# An antibody interface on dihydroneopterin aldolase

This site on 7,8-dihydroneopterin aldolase from Legionellales poses a problem of mixed chemistry. Its helices and loops set aromatic and aliphatic side chains among lysines, carboxylates and amides, so a binder has to cover the greasy parts while compensating the polar groups it takes out of water.

Target sequence: MDLLIISALCVKTHIGIYEWEQKITQTLEVDIEIATDKRNCQDKIENTLDYDAIAKKVTSYVENNSFALIETVAENIADLIIKSFAISQINICVSKPNAIKNAKNVSIKIFRTC

Starting antibody Fv: VH: QVQLQESGPGLVKPSETLSLTCTVSGFSLDDYNVHWVRQAPGKGLEWLGVIDMIEITHYNTPFTSRLTISVDTSKNQFSLKLSSVTAADTAVYYCARQLKPSLDHWGQGTLVTVSS VL: EIVLTQSPDFQSVTPKEKVTITCRASQSESKVRHWYQQKPDQSPKLLIKHVTELASGIPSRFSGSGSGTDFTLTINSLEAEDAATYYCQQSYFGIYTFGQGTKLEIK

Structure prediction before any mutation:
């Protein structure tokens, strides 16, 4: 199974359950893995997933909305990609750096199928 | 050119359901959040709700039990239904497009009068 | 629930004067404040986004400022076409709120 991978896509949003979190813009890191079949692409854009379009759509969605939970961000990104690009299998990881004082980040990883 | 246009009946009887449609052109409902806002005669703007690109909705608190916003992307349309209307629901109703947190394009508005 | 209170509700103004309209939020917010202009019998028009940024095609006599709970729209040299009702707006957890409006009339 071939995977299209977009790593550490940085998106800026309001994220968190506390009012002070909603007053600032925070950067989330999004990792996206999409099952694909590259064997038939014949070096043509129309025969493969447009990773630029995927990254732009995810960025636009997250930056145009506010969120309480990173679980919601991950779920909505997966739904967005599945609906917009007819994807059958996707892994999403959303990381919030500095969410816990003595941890590098807190992340949620989900797997979704159509 | 970005355009939004409201349509629906101008008169609705009390206790019935107000239904409006916004037809859009120049952009895709798959790419933008879209809103309903109303304005009672001589009064200010009142935000009703939003529907996002994956059909998630947020409604203004007083309307959560009566308001439904939906989208039909194949028709470039989104809709408002407000149940159990009273005279207090008489207003000009606007649809609007969100770009980032701002509402950058608005429809002309349509007046809906609730009267027996 | 967040309430936006504008001041004044109404102001009669002379052309070329500087006009200041304030918007106060009931809770401290870092959320972006937007300003809309609505002329009689017209739809609202985006005027200022993100507190200070003029929307496309808006004259430089308009400016915005503020932080915390208090935000200001300023018209530095009022023109006759600026007679309108002005609304501030914010969003919080996907909920949008408008101020009650400030009506400007020309003396």
């Amino acid at each position: 199974m071939d995977l299209l991978i977009i790593s550490a896509l940085c998106v800026k949003t309001h994220i968190g359950i506390y009012e002070w979190e909603q007053k600032i813009t925070q950067t989330l890191e999004v990792d996206i893995e999409i099952a694909t079949d590259k064997r038939n692409c014949q070096d043509k854009i129309e025969n493969t997933l447009d990773y630029d379009a995927i990254a732009k759509k995810v960025t636009s969605y997250v930056e145009n909305n506010s969120f309480a939970l990173i679980e919601t961000v991950a779920e909505n990104i997966a739904d967005l990609i599945i609906k917009s690009f007819a994807i059958s299998q996707i892994n999403i990881c959303v990381s919030k750096p500095n969410a816990i004082k003595n941890a590098k980040n807190v992340s949620i990883k989900i797997f979704r199928t159509c | 050119q970005v355009q939004l246009q409201e349509s629906g009946p101008g008169l609705v009887k009390p206790s019935e359901t107000l239904s409006l449609t916004c037809t859009v052109s120049g952009f895709s409902l798959d790419d933008y959040n879209v809103h309903w806002v109303r304005q009672a005669p001589g009064k200010g703007l009142e935000w009703l709700g939003v529907i996002d690109m994956i059909e998630i909705t947020h409604y203004n608190t007083p309307f959560t039990s009566r308001l439904t916003i939906s989208v039909d992307t194949s028709k470039n349309q989104f809709s408002l239904k407000l149940s159990s209307v009273t005279a207090a629901d008489t207003a000009v109703y606007y649809c609007a497009r969100q770009l980032k947190p701002s509402l950058d394009h608005w429809g002309q508005g349509t007046l809906v009068t609730v009267s027996s | 629930e967040i309430v936006l209170t504008q001041s004044p509700d109404f102001q009669s103004v002379t052309p070329k004067e500087k006009v200041t309209i304030t918007c106060r939020a009931s809770q401290s917010e870092s959320k972006v404040r937007h300003w809309y202009q609505q002329k009689p019998d017209q739809s609202p028009k985006l005027l200022i986004k993100h507190v200070t940024e003029l929307a496309s095609g808006i004259p430089s006599r308009f400016s915005g400022s503020g932080s915390g709970t208090d935000f200001t729209l300023t018209i530095n040299s009022l023109e006759a076409e600026d007679a309108a009702t002005y609304y501030c707006q914010q969003s919080y957890f996907g909920i949008y709120t408008f101020g009650q409006g400030t009506k400007l009339e020309i003396k």

Both the structures and the changes in binding described here are computed, not measured. Antibody residues are marked HC or LC for heavy or light chain, and unmarked residues belong to the target. Numbering is sequential along each chain. Each variant is compared with its parent sequence, the best design up to that point.

## Around His14 and Ser66

HC P101K is likely an improvement. The proline in CDR-H3 has no persistent contact with the target, whereas the lysine lies against Asn65 and hydrogen-bonds to Ser66. A long, flexible side chain ending in a donor plausibly suits this polar loop. The mutation is carried forward.

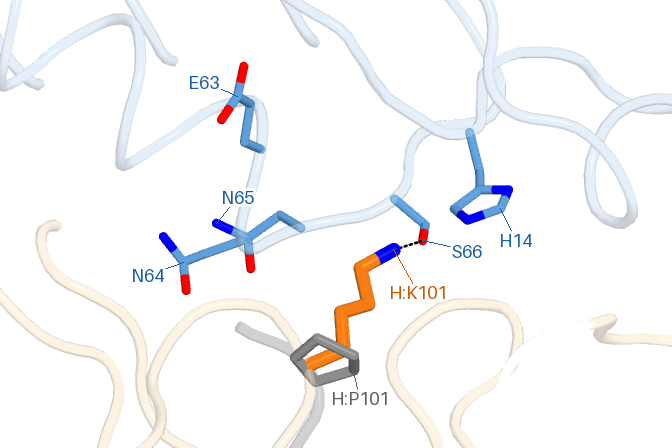
HC P101K, with the old side chain in gray, the new one in orange, and target His14, Glu63, Asn64, Asn65 and Ser66 in blue. Each close-up shows one of several predicted models, with close polar atoms joined by dashes; the text goes by what most predictions agree on, which may be fewer bonds.

In the presence of HC L29V/LC V32L, predicted binding is enhanced. HC position 29 makes no steady contact either way, but LC Leu32 reaches His14, which the shorter valine does not. Elsewhere, HC Lys101 gains a hydrogen bond to the Asn65 backbone, and LC Gln27 and LC Ser28 engage Lys23. The added packing is an attractive explanation, though neither mutation is tested alone. Both enter the parent sequence.

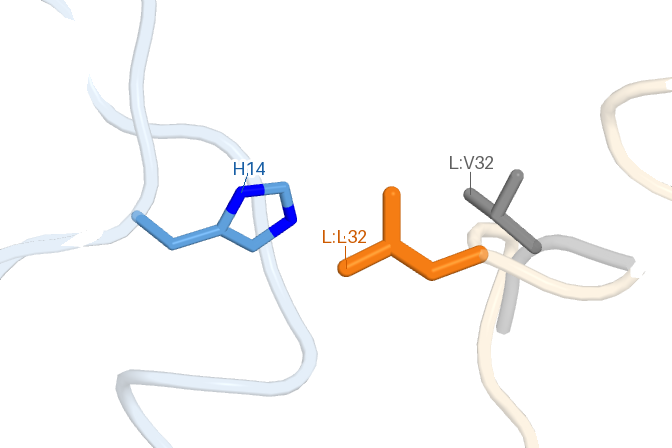
LC V32L beside target His14.

## The Tyr61 surface and the Gln22–Lys23 edge

Once HC D52N/LC F93G is introduced, the antibody is predicted to bind far more weakly. HC Asn52 keeps the aspartate's hydrogen bond to Tyr61 but loses its packing there, and removing the LC Phe93 ring ends a contact with Gln22. HC Met53 also comes away from Ser60, and HC Ile54 from Asp79. Either mutation could be responsible, and neither is kept.

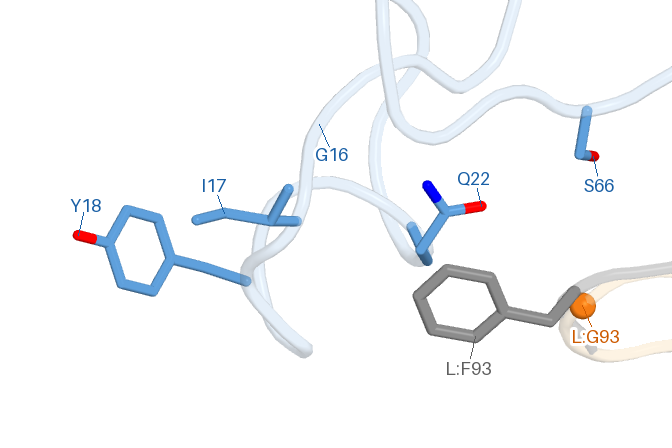
LC F93G with target Gly16, Ile17, Tyr18, Gln22 and Ser66.

In the HC M53W variant, the modelled interaction is greatly weakened. Tryptophan still rests on Ser60 and Tyr61, but the hydrogen bond from the methionine's backbone to Lys83 is gone. The rigid indole may keep CDR-H2 from settling as it does with a flexible side chain, so methionine stays.

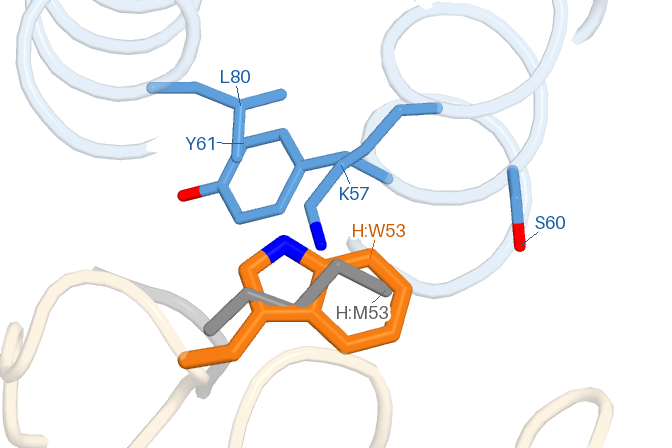
HC M53W with target Lys57, Ser60, Tyr61 and Leu80.

Introduced into the parent sequence, HC M53V/I54G produces a large loss in predicted binding. Valine retains Tyr61 but gives up Ser60 and the backbone bond to Lys83. HC Ile54 fits against Tyr61, Asn76, Asp79 and Leu80, while glycine only grazes Tyr61 and Leu80. The pair probably leaves too much nonpolar surface uncovered, and it is dropped.

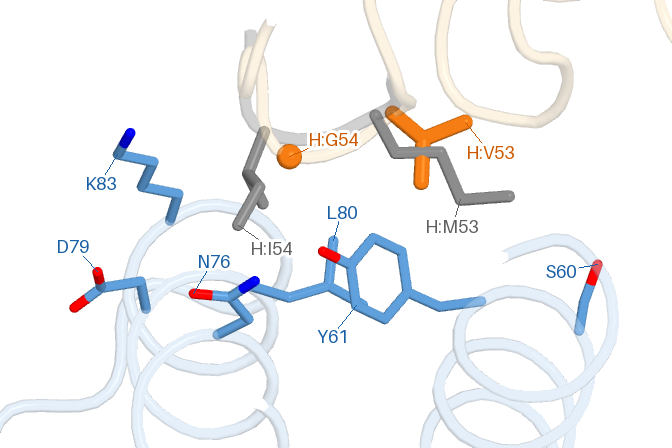
HC M53V/I54G with target Ser60, Tyr61, Asn76, Asp79, Leu80 and Lys83.

HC D52F/LC S28D is likely a major setback. In the parent sequence, HC Asp52 packs against and hydrogen-bonds to Tyr61, and LC Ser28 hydrogen-bonds to Lys23. The variant cannot be placed reliably on the target, so its contacts are unknown, although a phenyl ring could not replace the aspartate's hydrogen bond. The parent sequence stands.

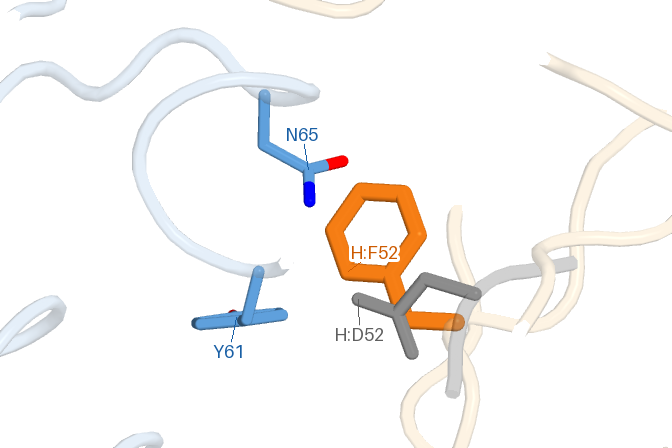
HC D52F with target Tyr61 and Asn65.

With HC D52M/LC Q27W present, computed binding is sharply diminished. The mutations replace the carboxylate at Tyr61 and the glutamine lying against Lys23, and again there is no trustworthy bound structure to inspect. Suspicion falls on the loss of HC Asp52, since every variant lacking it fares badly, but each also carries a second mutation. This pair too is set aside.

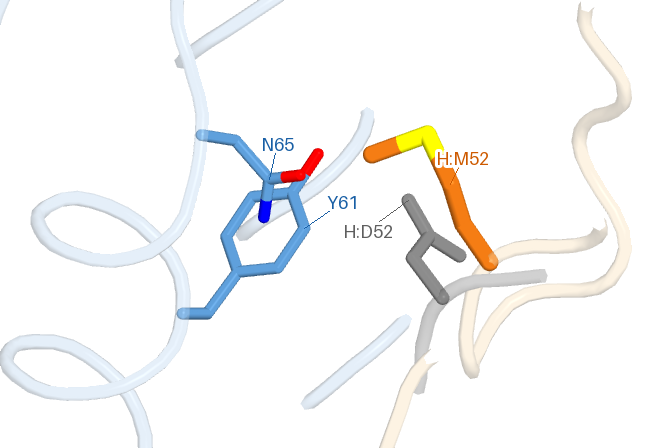
HC D52M with target Tyr61 and Asn65.

Once LC Q27K/S28Y is introduced, the antibody is expected to bind neither more tightly nor more weakly. LC Lys27 loses the glutamine's contact with Lys23, and LC Tyr28 trades the serine's hydrogen bond for a light touch on Glu19 and Lys23. Meanwhile, HC Lys101 picks up a hydrogen bond to Thr13. Either these CDR-L1 contacts are worth little or the changes offset each other. The parent sequence is retained.

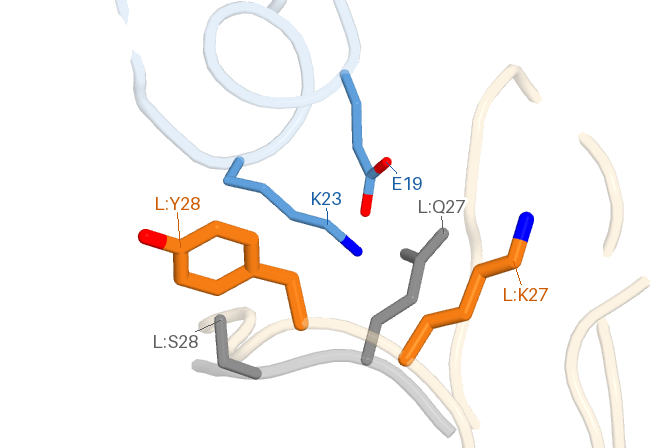
LC Q27K/S28Y with target Glu19 and Lys23.

## The Asn64–Ala68 stretch and its flanks

In the HC L99S/LC G94N variant, the predicted interaction is strengthened. HC position 99 only brushes Asn64, whether leucine or serine. LC Gly94 scarcely meets Ser66, but asparagine packs against it and hydrogen-bonds to its backbone. An amide is a natural partner for exposed loop backbone, which makes this the likelier source of the gain. Both mutations are carried forward.

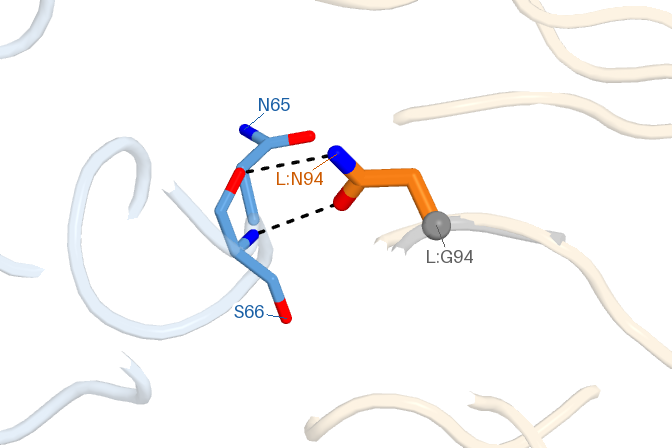
LC G94N with target Asn65 and Ser66.

Added to this parent sequence, HC K100N/LC S28D produces no net change in predicted binding and is not kept. HC position 100 bonds to Asn64 through its backbone, which asparagine does just as lysine does. LC Asp28 loses the serine's backbone bond to Lys23 and forms no salt bridge in return. Its tolerance here further implicates HC D52F in the earlier pairing.

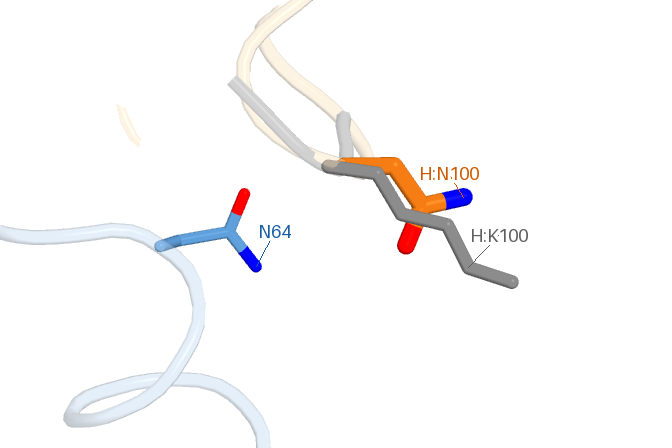
HC K100N beside target Asn64.

HC K100R is likely a wash. Arginine preserves both the positive charge and the backbone hydrogen bond to Asn64, and its guanidinium finds no new partner. Lysine remains.

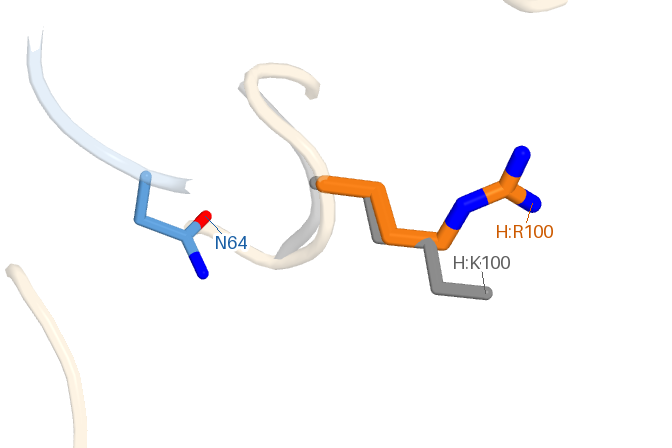
HC K100R beside target Asn64.

In the presence of LC E29D/F93H, modelled binding appears unaffected. Either acid at LC position 29 only skims Lys23. Histidine keeps the phenylalanine's packing on Gln22 while losing the contacts with Phe67 and Ala68 seen in the current parent sequence. Set beside the earlier glycine variant, this suggests that a ring against Gln22 may be enough. Neither mutation is adopted.

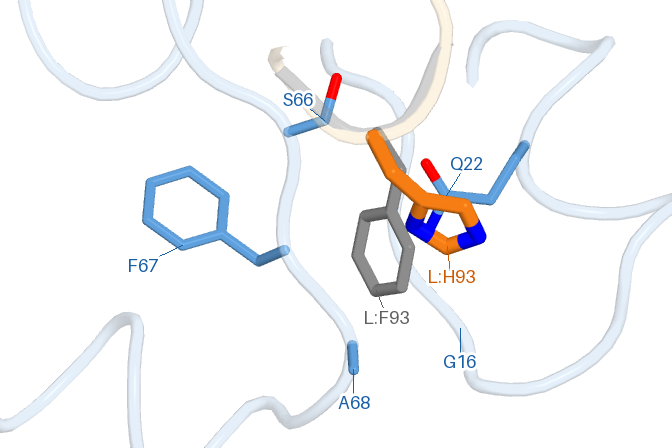
LC F93H with target Gly16, Gln22, Ser66, Phe67 and Ala68.

Once HC N33E/S99T is introduced, the antibody becomes a far weaker binder in the prediction. HC Asn33 hydrogen-bonds to Asn65, and glutamate keeps that partner while also bonding to and packing on Asn64. However, HC Gln98 loses a hydrogen bond to Asn64, and HC Lys101 loses its bonds to His14 and Asn64. Threonine, like serine, hardly touches Asn64. The longer, charged glutamate may be disturbing the CDR-H3 network, and the pair is discarded.

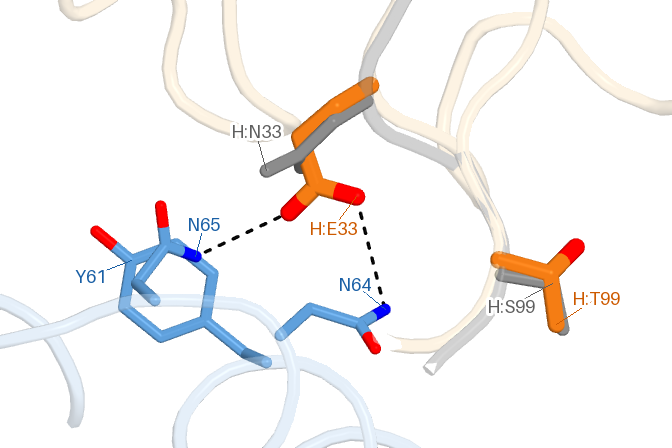
HC N33E/S99T with target Tyr61, Asn64 and Asn65.

In the HC K100N/LC S28Q variant, the computed interaction is preserved. The backbone bond from HC position 100 to Asn64 survives again, while LC Gln28 exchanges the serine's backbone bond to Lys23 for a glancing contact. Neither side chain seems to contribute much, and the parent sequence is unchanged.

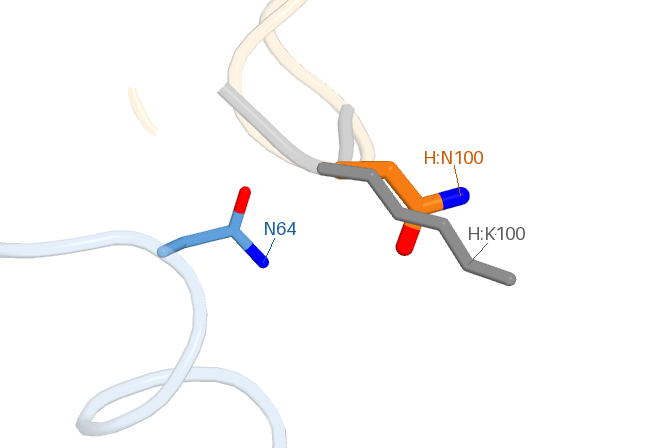
HC K100N with target Asn64.

## Where Tyr61 meets Asn64

Introduced into the parent sequence, HC I56L/S99L leaves predicted binding about the same and is not carried forward. Both isomers at HC position 56 sit at the fringe of Tyr61 and Asn76, and HC position 99 stays marginal to Asn64. Restoring leucine at no apparent cost supports LC G94N as the source of the earlier gain, though the accompanying mutation prevents a clean test.

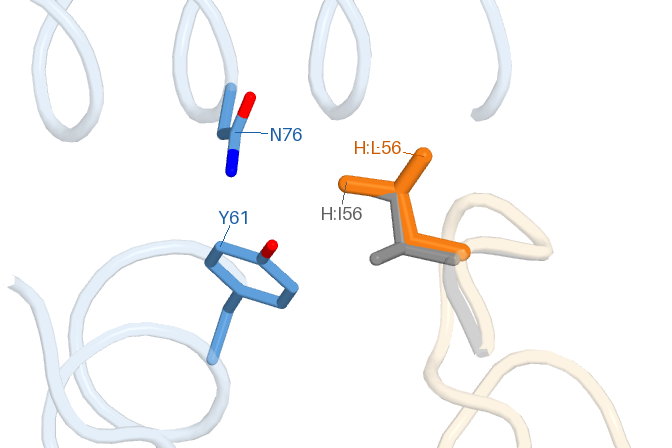
HC I56L with target Tyr61 and Asn76.

HC N33Y/E55D is likely a severe setback. HC Asp55 maintains the glutamate's salt bridge to Lys83. HC Tyr33 still bonds to Asn65, adds a bond to the Tyr61 backbone, and packs against Tyr61 and Asn64. LC Asn94 gains a bond to Asn65, while HC Met53 leaves Ser60. These contacts do not readily explain so large a loss, although crowding by the tyrosine is possible. Neither mutation is kept.

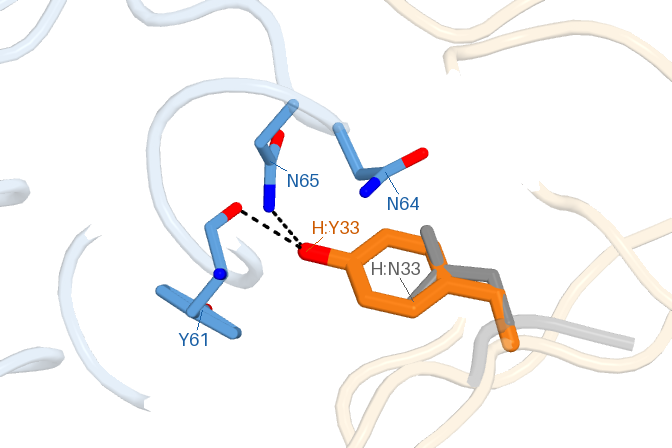
HC N33Y with target Tyr61, Asn64 and Asn65.

## The interface as a whole

The best design in the series carries HC L29V/L99S/P101K and LC V32L/G94N. It is predicted to bind far better than the starting antibody, and its interface is modelled with confidence.

Final sequence: VH: QVQLQESGPGLVKPSETLSLTCTVSGFSVDDYNVHWVRQAPGKGLEWLGVIDMIEITHYNTPFTSRLTISVDTSKNQFSLKLSSVTAADTAVYYCARQSKKSLDHWGQGTLVTVSS VL: EIVLTQSPDFQSVTPKEKVTITCRASQSESKLRHWYQQKPDQSPKLLIKHVTELASGIPSRFSGSGSGTDFTLTINSLEAEDAATYYCQQSYFNIYTFGQGTKLEIK

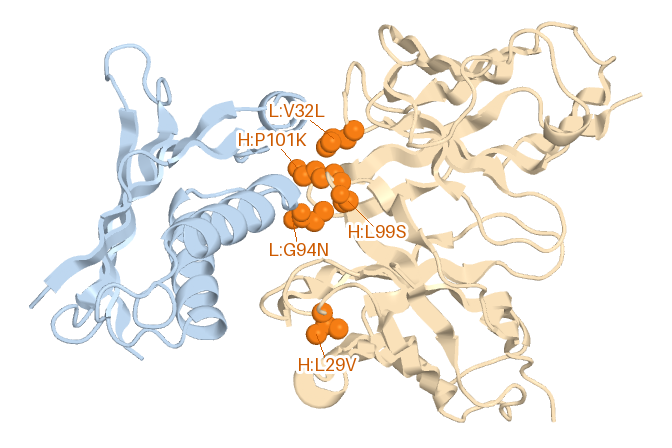
The final complex, with the target in pale blue, the antibody in pale orange, and side chains that differ from the start as orange spheres.

The predictions favor a binder whose CDR-H2 fits closely over Tyr61 and Leu80: a small carboxylate at HC 52, a flexible methionine at HC 53 and a branched hydrophobe at HC 54. Acids at HC 31 and HC 55 pair with Lys57 and Lys83. Along Asn64 to Ser66, they favor hydrogen-bonding partners, namely compact amides at HC 33 and LC 94, glutamine at HC 98 and a long lysine at HC 101. Leucine at LC 32 against His14 and rings at LC 92 and LC 93 against Gln22 complete the surface. Of these preferences, only those at HC 53 and HC 101 rest on single mutations; the others are inferred from pairs or from contacts alone.

There appears to be latitude at HC 100, which contacts the target through its backbone, and at the peripheral HC 56, LC 28 and LC 29. The predictions disfavor variants that replace HC Asp52, put a bulky ring at HC 53, trim HC 53 and HC 54 together, or bring a larger or charged residue to HC 33, even when that residue makes additional contacts of its own.